# Nanobody substitutions against a bacterial aldolase

The nanobody covered a mostly helical surface of a Pseudomonadota fructose-bisphosphate aldolase, where aspartates and arginines lay beside a small hydrophobic patch. All structures and outcomes here were computed, and no binder was made or tested.

Target: MTTLDLENGRLTDDSVETLRQHTDMLACQCPGKLLEILDSIRSFTDYSNSCIVQYPADAQTHVWLRTAAQNLDKLLCGTVMQLARMEGFVDDNNQLIPRAK

Starting nanobody: QVQLVESGGGLVQAGDSLRLSCAASGRIFRRYYIGWFRQALGKEREFVAVIITSIGFTYYTDSVKGRFTISRDNAKNTVYLQMNSLKPEDTAVYYCARLSEQDTDRFYEPEAYNYWGQGTQVTVSS

Here is the predicted structure of the unmutated complex.
């Protein structure tokens, strides 16, 4: 049984990959589309990390943007998990239900 | 679970080049930071370089900037450290490591890395 893990309200990268593999088997693409948005948010967080070291004169702005991206990450992770519960492929204990119908 | 294995170390003369490899196996993630660290005899592990794979960004400690280049081959799940113009002070055990996803702002700190390779020795004689 696979439990999806969140740390500080954000799905771990391992849990995102587990969930993506599960959603690739589904006819409905909405969960997969939300995970694509999550990938973009996390790539922006990575970009912000690079900007902090590349442009130290503007580091305060990039730290603020990274924090904003982390808050979006939390909101999207909550949305994905609620959708997964509503669609019936995750239970109330964040465990994947194999071969969700 | 990620397993990292370094290779490519050896004994070379000052001015020579070496290419280190960091092969990843196990669960492969789409986004990761891979760092190279080194530890000389009697010293603490120090940051050498990092690659942020999602955006292709590389960053180097000042002492290797211009001489070392980090790159990746996604098909092989391998990260490389090309080390040119080697100096005796580059002598160390070189480690590759994967960063914890919760500590991405701390990519220069060894404490932020949660998976480590076994290390490969690089020795540069004068």
């Amino acid at each position: 049984m696979t439990t999806l893990d969140l740390e500080n309200g954000r799905l771990t990268d391992d849990s995102v990959e587990t969930l993506r593999q599960h959603t690739d088997m589904l006819a409905c693409q909405c969960p997969g589309k939300l995970l694509e948005i999550l990938d973009s948010i996390r790539s922006f967080t990575d970009y912000s990390n690079s900007c902090i070291v590349q442009y130290p004169a503007d580091a305060q702005t990039h730290v603020w943007l990274r924090t904003a991206a982390q808050n979006l990450d939390k909101l999207l992770c909550g949305t994905v998990m609620q959708l997964a519960r509503m669609e019936g492929f995750v239970d109330d204990n964040n465990q994947l239900i194999p071969r969700a119908k | 679970q990620v397993q990292l294995v370094e290779s490519g170390g050896g004994l070379v003369q000052a001015g020579d080049s070496l290419r280190l490899s960091c092969a990843a196996s196990g669960r492969i993630f789409r986004r990761y930071y891979i760092g190279w660290f080194r530890q000389a005899l009697g010293k603490e592990r120090e940051f050498v370089a990092v690659i942020i794979t999602s955006i292709g960004f590389t960053y180097y400690t000042d002492s290797v900037k211009g001489r070392f280049t980090i790159s990746r081959d996604n098909a092989k799940n391998t990260v490389y450290l090309q080390m040119n113009s080697l100096k005796p002070e580059d002598t160390a055990v070189y480690y590759c490591a994967r960063l914890s996803e919760q500590d991405t702002d701390r990519f220069y700190e060894p404490e932020a890395y949660n998976y480590w390779g076994q290390g490969t020795q690089v020795t540069v004689s004068s």

Numbering is sequential along each chain. Every substitution was in the binder, and each mutant was compared with the template, the best design up to that point.

## CDR1 and CDR2 on the helices

Arg27Thr and Phe29His changed CDR1, where Arg27 touched target Asp14, Glu17 and Thr18, and Phe29 lay against target Asp13 and Asp14. Predicted affinity stayed about level, so the template stood. Thr27 only grazed target Asp14, but His29 hydrogen-bonded to it, perhaps offsetting the lost salt bridge.

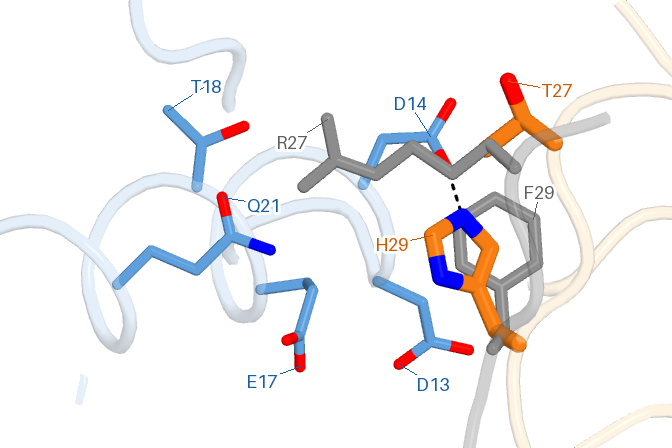
Arg27Thr and Phe29His near target Asp13 and Asp14, with old side chains gray, new ones orange and target residues blue. Only one of the repeated predictions is pictured each time, with dashes for its possible hydrogen bonds; the text counts only contacts that most of the models share.

Arg31Glu reversed a CDR1 charge that paired with target Asp13 and Asp46. It appeared to impair predicted binding severely. No reliable pose emerged, probably because both aspartates repelled the glutamate.

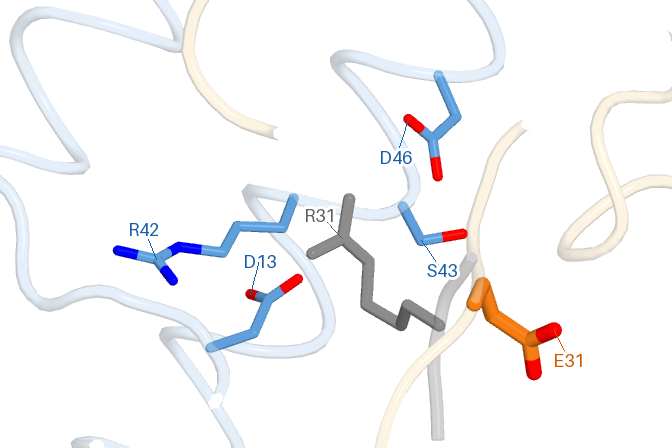
Arg31Glu near target Asp13, Arg42 and Asp46.

Phe57Ile removed a CDR2 ring resting on target Ser50, Val53 and Gln54. It was predicted to be highly detrimental. The binder could not be placed confidently, suggesting that a branched side chain could not replace the broad aromatic face.

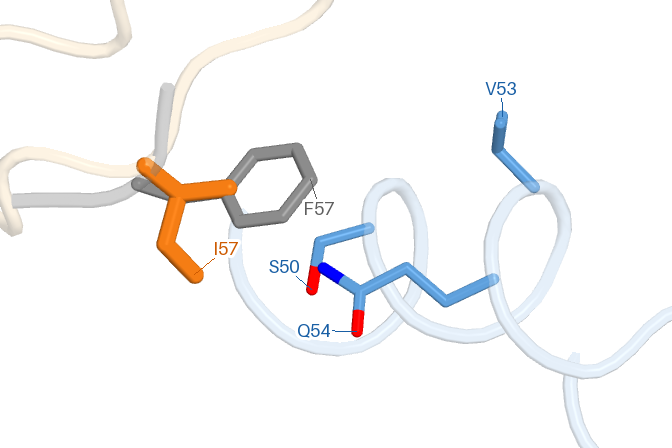
Phe57Ile near target Ser50, Val53 and Gln54.

Arg27Ala, Ile52Val and Ser54Tyr altered the arginine on target Asp14 and two CDR2 residues touching target Asp46. Predicted affinity fell sharply, and the pose was uncertain. Tyrosine may have crowded the site of serine's hydrogen bond, though no substitution was isolated.

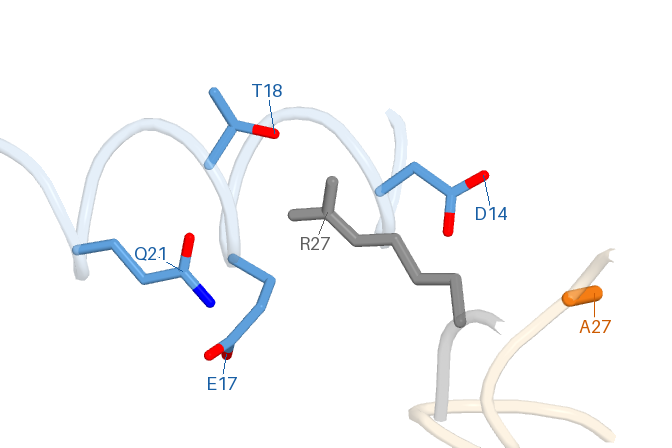
Arg27Ala near target Asp14, Glu17 and Thr18.

Phe29Ser took the ring off target Asp13 and Asp14. It appeared to improve modelled binding and entered the template. Ser29 touched both aspartates and made a backbone hydrogen bond to Asp14. Binder Arg31 gained a hydrogen bond to target Ser43, while binder Arg27 lost its salt bridge. A small polar residue probably suited this acidic patch better.

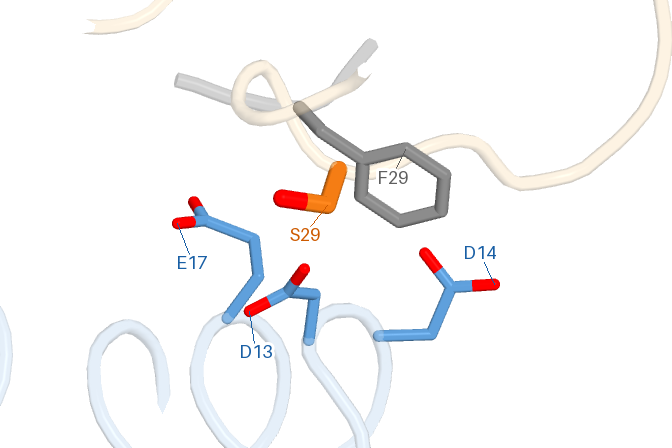
Phe29Ser near target Asp13, Asp14 and Glu17.

## CDR3 and the neighbouring loops

Tyr33Leu, Asp105His and Phe107Ser came together. Tyr33 had hydrogen-bonded to target Asp46 and Asn49; in CDR3, Asp105 had paired with target Arg66 and Phe107 had covered target Val53. The set was predicted to be strongly detrimental. The pose shifted, Leu33 and Ser107 merely brushed target Val53, and His105 met target Val63. Losing polar and hydrophobic contacts together was the likely cause.

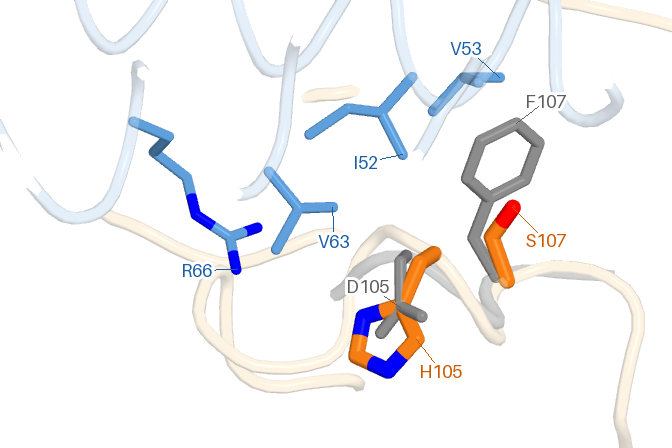
Asp105His and Phe107Ser near target Val53, Val63 and Arg66, with the old binder laid onto the new pose.

Phe57Tyr, Glu101Asn and Ala112Gln changed the ring over target Ser50, Val53 and Gln54, a CDR3 glutamate beside target Asp13, and an alanine without steady contact. Predicted affinity rose, and all three were kept. In a shifted pose, Tyr57 touched target Ser50, Asn101 and Gln112 made no lasting contact, and binder Ile28 gained a backbone hydrogen bond to target Asp14. Relieving repulsion from Asp13 may have helped, but the credit could not be divided.

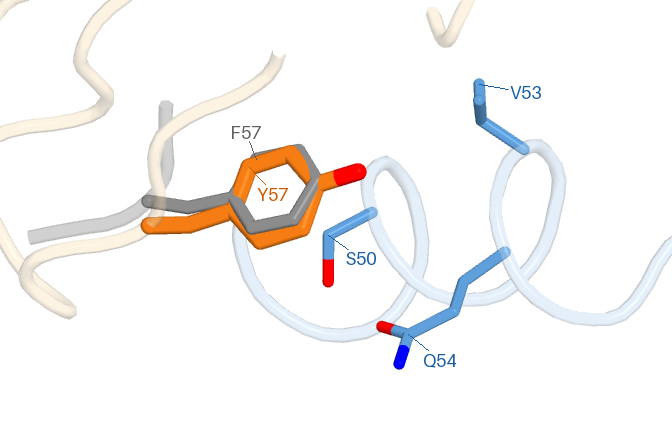
Phe57Tyr near target Ser50, Val53 and Gln54.

Ile28Pro and Tyr57Phe replaced the isoleucine against target Asp14, Glu17 and Thr18 and the tyrosine on target Ser50. The pair appeared to weaken computed binding. Phe57 touched target Ser50 and Gln54, but Pro28 disengaged and neighbouring Ser29 lost contacts. Proline, rigid and lacking an amide hydrogen, may have disturbed CDR1, although the missing hydroxyl could also have mattered.

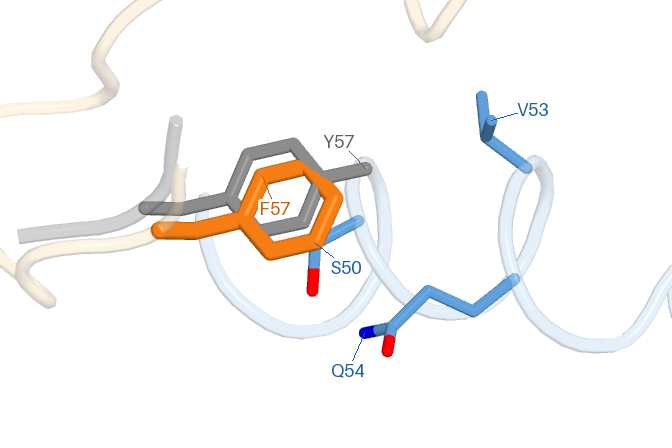
Tyr57Phe near target Ser50, Val53 and Gln54.

## Along the central helix

Arg31Trp removed the charge bridging target Asp13 and Asp46. It was predicted to be very harmful to binding. Trp31 lay against target Asp13, Asp39, Arg42 and Ser43, but packing apparently could not replace the salt bridges. As with glutamate, the missing positive charge seemed important.

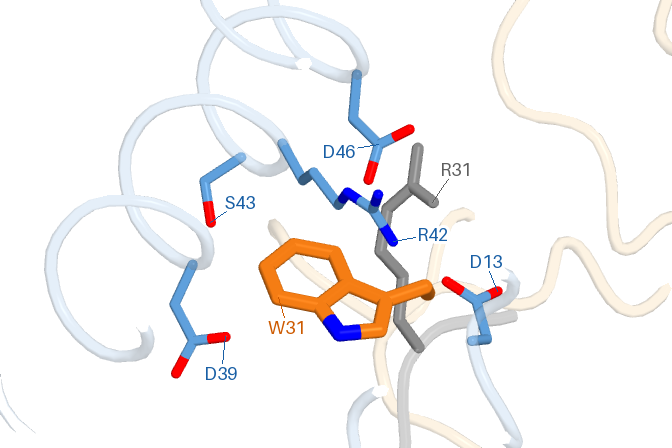
Arg31Trp near target Asp13, Asp39, Arg42 and Asp46.

Ile55Trp enlarged a CDR2 residue seated on target Asp46 and Tyr47. The result was a large predicted affinity loss. Trp55 retained only Tyr47, and binder Ile28 lost contacts, suggesting that the bulky ring fitted poorly.

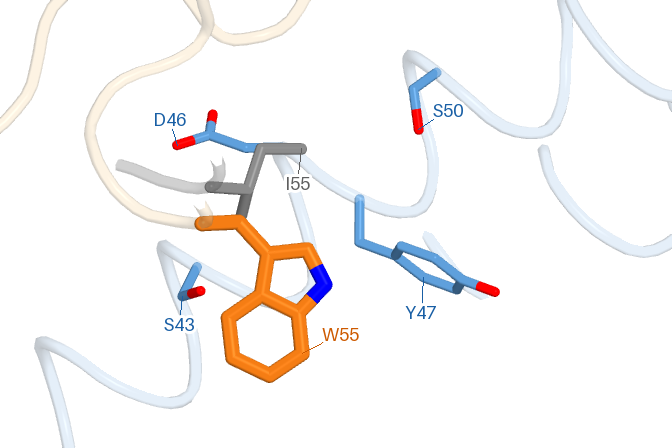
Ile55Trp near target Asp46 and Tyr47.

Ile55Val and Asp105Gln shortened that same isoleucine and neutralized the partner of target Arg66. They appeared to impair modelled binding greatly. Val55 lost target Asp46, as tryptophan had, and Gln105 held target Arg66 by a hydrogen bond in place of the salt bridge. Either change could have been responsible.

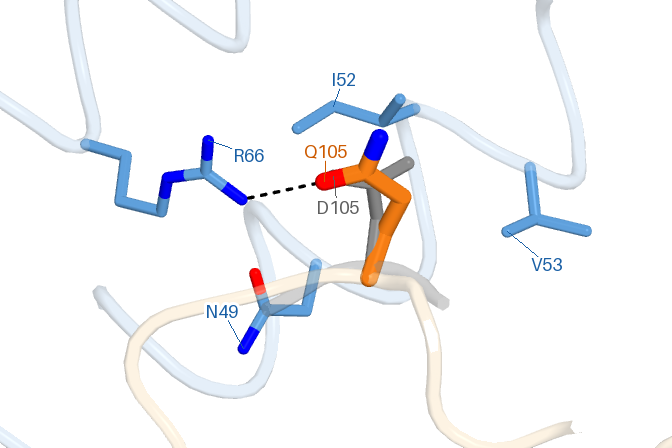
Asp105Gln near target Asn49, Ile52, Val53 and Arg66.

Tyr59Arg replaced a CDR2 ring touching target Val53. It was predicted to be roughly neutral and was not retained. Arg59 touched the same valine, perhaps because its aliphatic stem served as well as the ring.

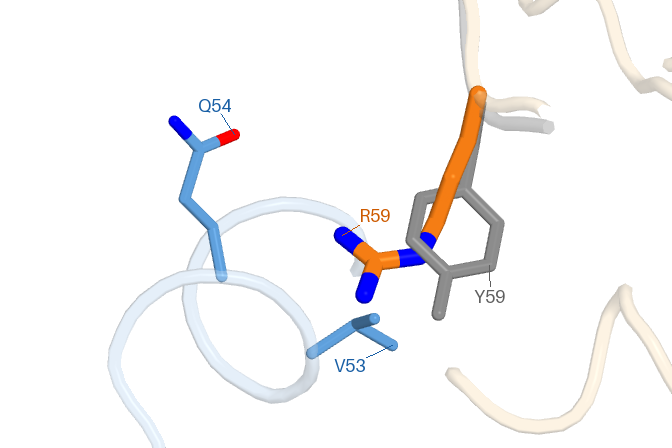
Tyr59Arg near target Val53 and Gln54.

## The target's arginines and acidic rim

Asp103Thr and Asp105Met removed CDR3 charges paired with target Arg10 and Arg66, respectively. Predicted affinity dropped steeply. Thr103 hydrogen-bonded to target Asp46 and Asn49, and Met105 stayed against target Asn49 and Ile52, but these contacts apparently did not make up for the salt bridges.

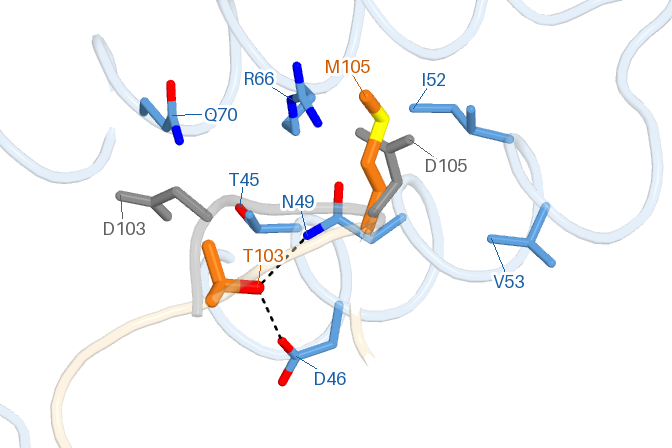
Asp103Thr and Asp105Met near target Asp46, Asn49, Ile52 and Arg66.

Tyr33Lys, Asp105Glu and Phe107Ile changed residues contacting target Asp46 and Asn49, Arg66, and Val53, respectively. They appeared to damage computed binding badly. Lys33 paired with target Asp46 and Glu105 with target Arg66, while Ile107 had no steady partner. With those charges satisfied, the lost aromatic rings were plausible causes, though neither was tested alone.

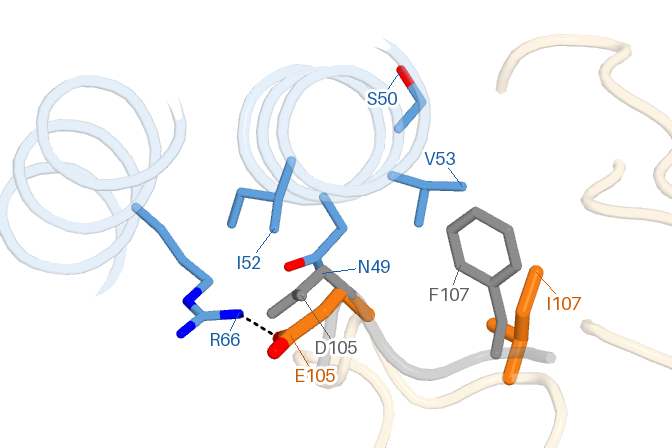
Asp105Glu and Phe107Ile near target Asn49, Val53 and Arg66.

Ile28Glu put an acid where isoleucine met target Asp14, Glu17 and Thr18. It was predicted to be detrimental. Glu28 made no stable contact and binder Ser29 let go of target Asp14, probably reflecting repulsion from the acidic rim.

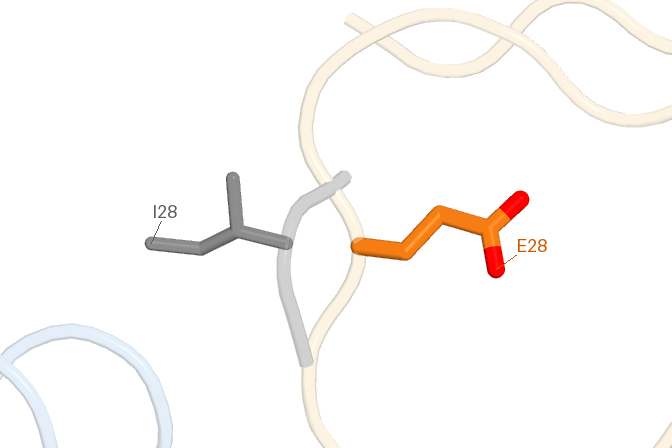
Ile28Glu, with the old binder laid onto the new pose and no target residue close enough to draw.

Thr53Ser and Gln102Gly trimmed a CDR2 residue without steady contact and a CDR3 residue with a backbone hydrogen bond to target Asn49. Predicted affinity improved, and both joined the template. Ser53 remained off the target and Gly102 only skimmed target Asp13, so their own contacts did not explain the gain. The loops may have resettled, since binder Arg27 gained hydrogen bonds to target Asp14 and Thr18, binder Arg30 paired with target Glu17, and binder Ile28 lost contacts.

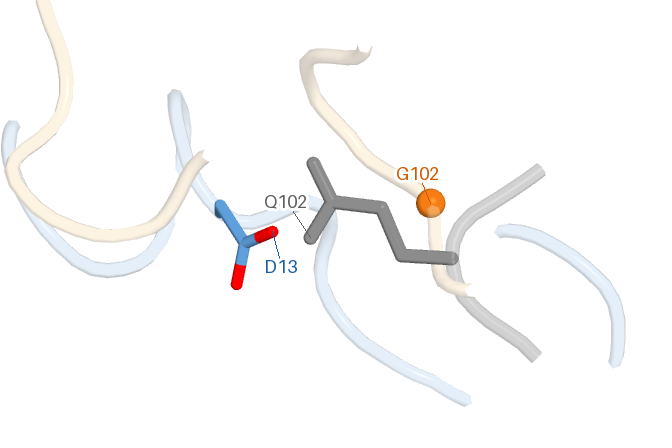
Gln102Gly near target Asp13.

Ile52Tyr and Asp103Lys changed the binder isoleucine on target Asp46 and the aspartate paired with target Arg10. They appeared to impair predicted binding severely. No dependable pose was found; crowding by tyrosine or repulsion between lysine and that arginine could have explained it.

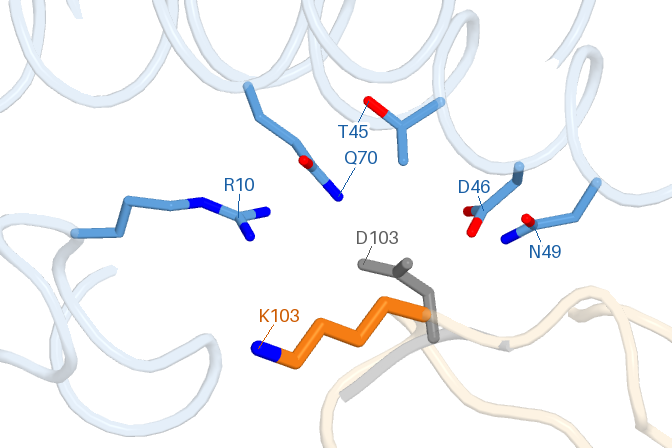
Asp103Lys near target Arg10, Asp46 and Asn49, with the mutant laid onto the template's pose.

## The interface as a whole

The best design carried Phe29Ser, Thr53Ser, Phe57Tyr, Glu101Asn, Gln102Gly and Ala112Gln. It had a confidently modelled interface and was predicted to bind far better than the starting nanobody.

Final nanobody: QVQLVESGGGLVQAGDSLRLSCAASGRISRRYYIGWFRQALGKEREFVAVIISSIGYTYYTDSVKGRFTISRDNAKNTVYLQMNSLKPEDTAVYYCARLSNGDTDRFYEPEQYNYWGQGTQVTVSS

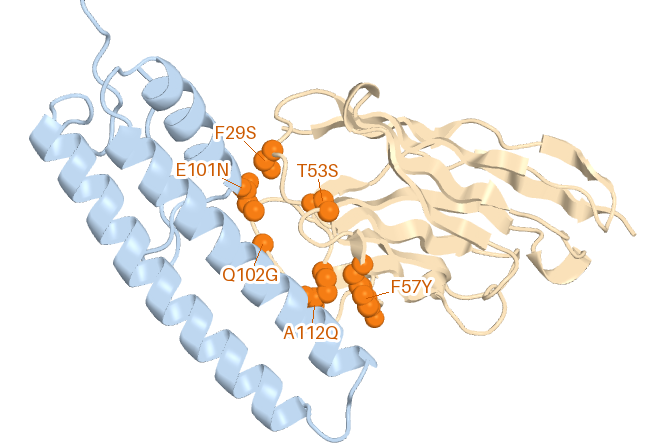
The final complex, with the target pale blue, the binder pale orange and side chains differing from the start as orange spheres.

The predictions favored matched charges: binder Arg31 between target Asp13 and Asp46 and, judging from combined substitutions, binder Asp103 and Asp105 facing target Arg10 and Arg66. Around target Asp46 they favored keeping binder Ile55 and, less certainly, Ile52 and the hydroxyls of Tyr33 and Ser54. The patch around target Ser50 and Val53 suited an aromatic ring at binder position 57 and probably 107, while position 59 tolerated arginine.

Near target Asp13 and Asp14, the predictions favored a small polar residue at binder position 29, and possibly a neutral one at 101 with glycine at 102. They argued against acids at binder positions 28 and 31, tryptophan at 31 or 55, and combinations that gave up the CDR3 salt bridges.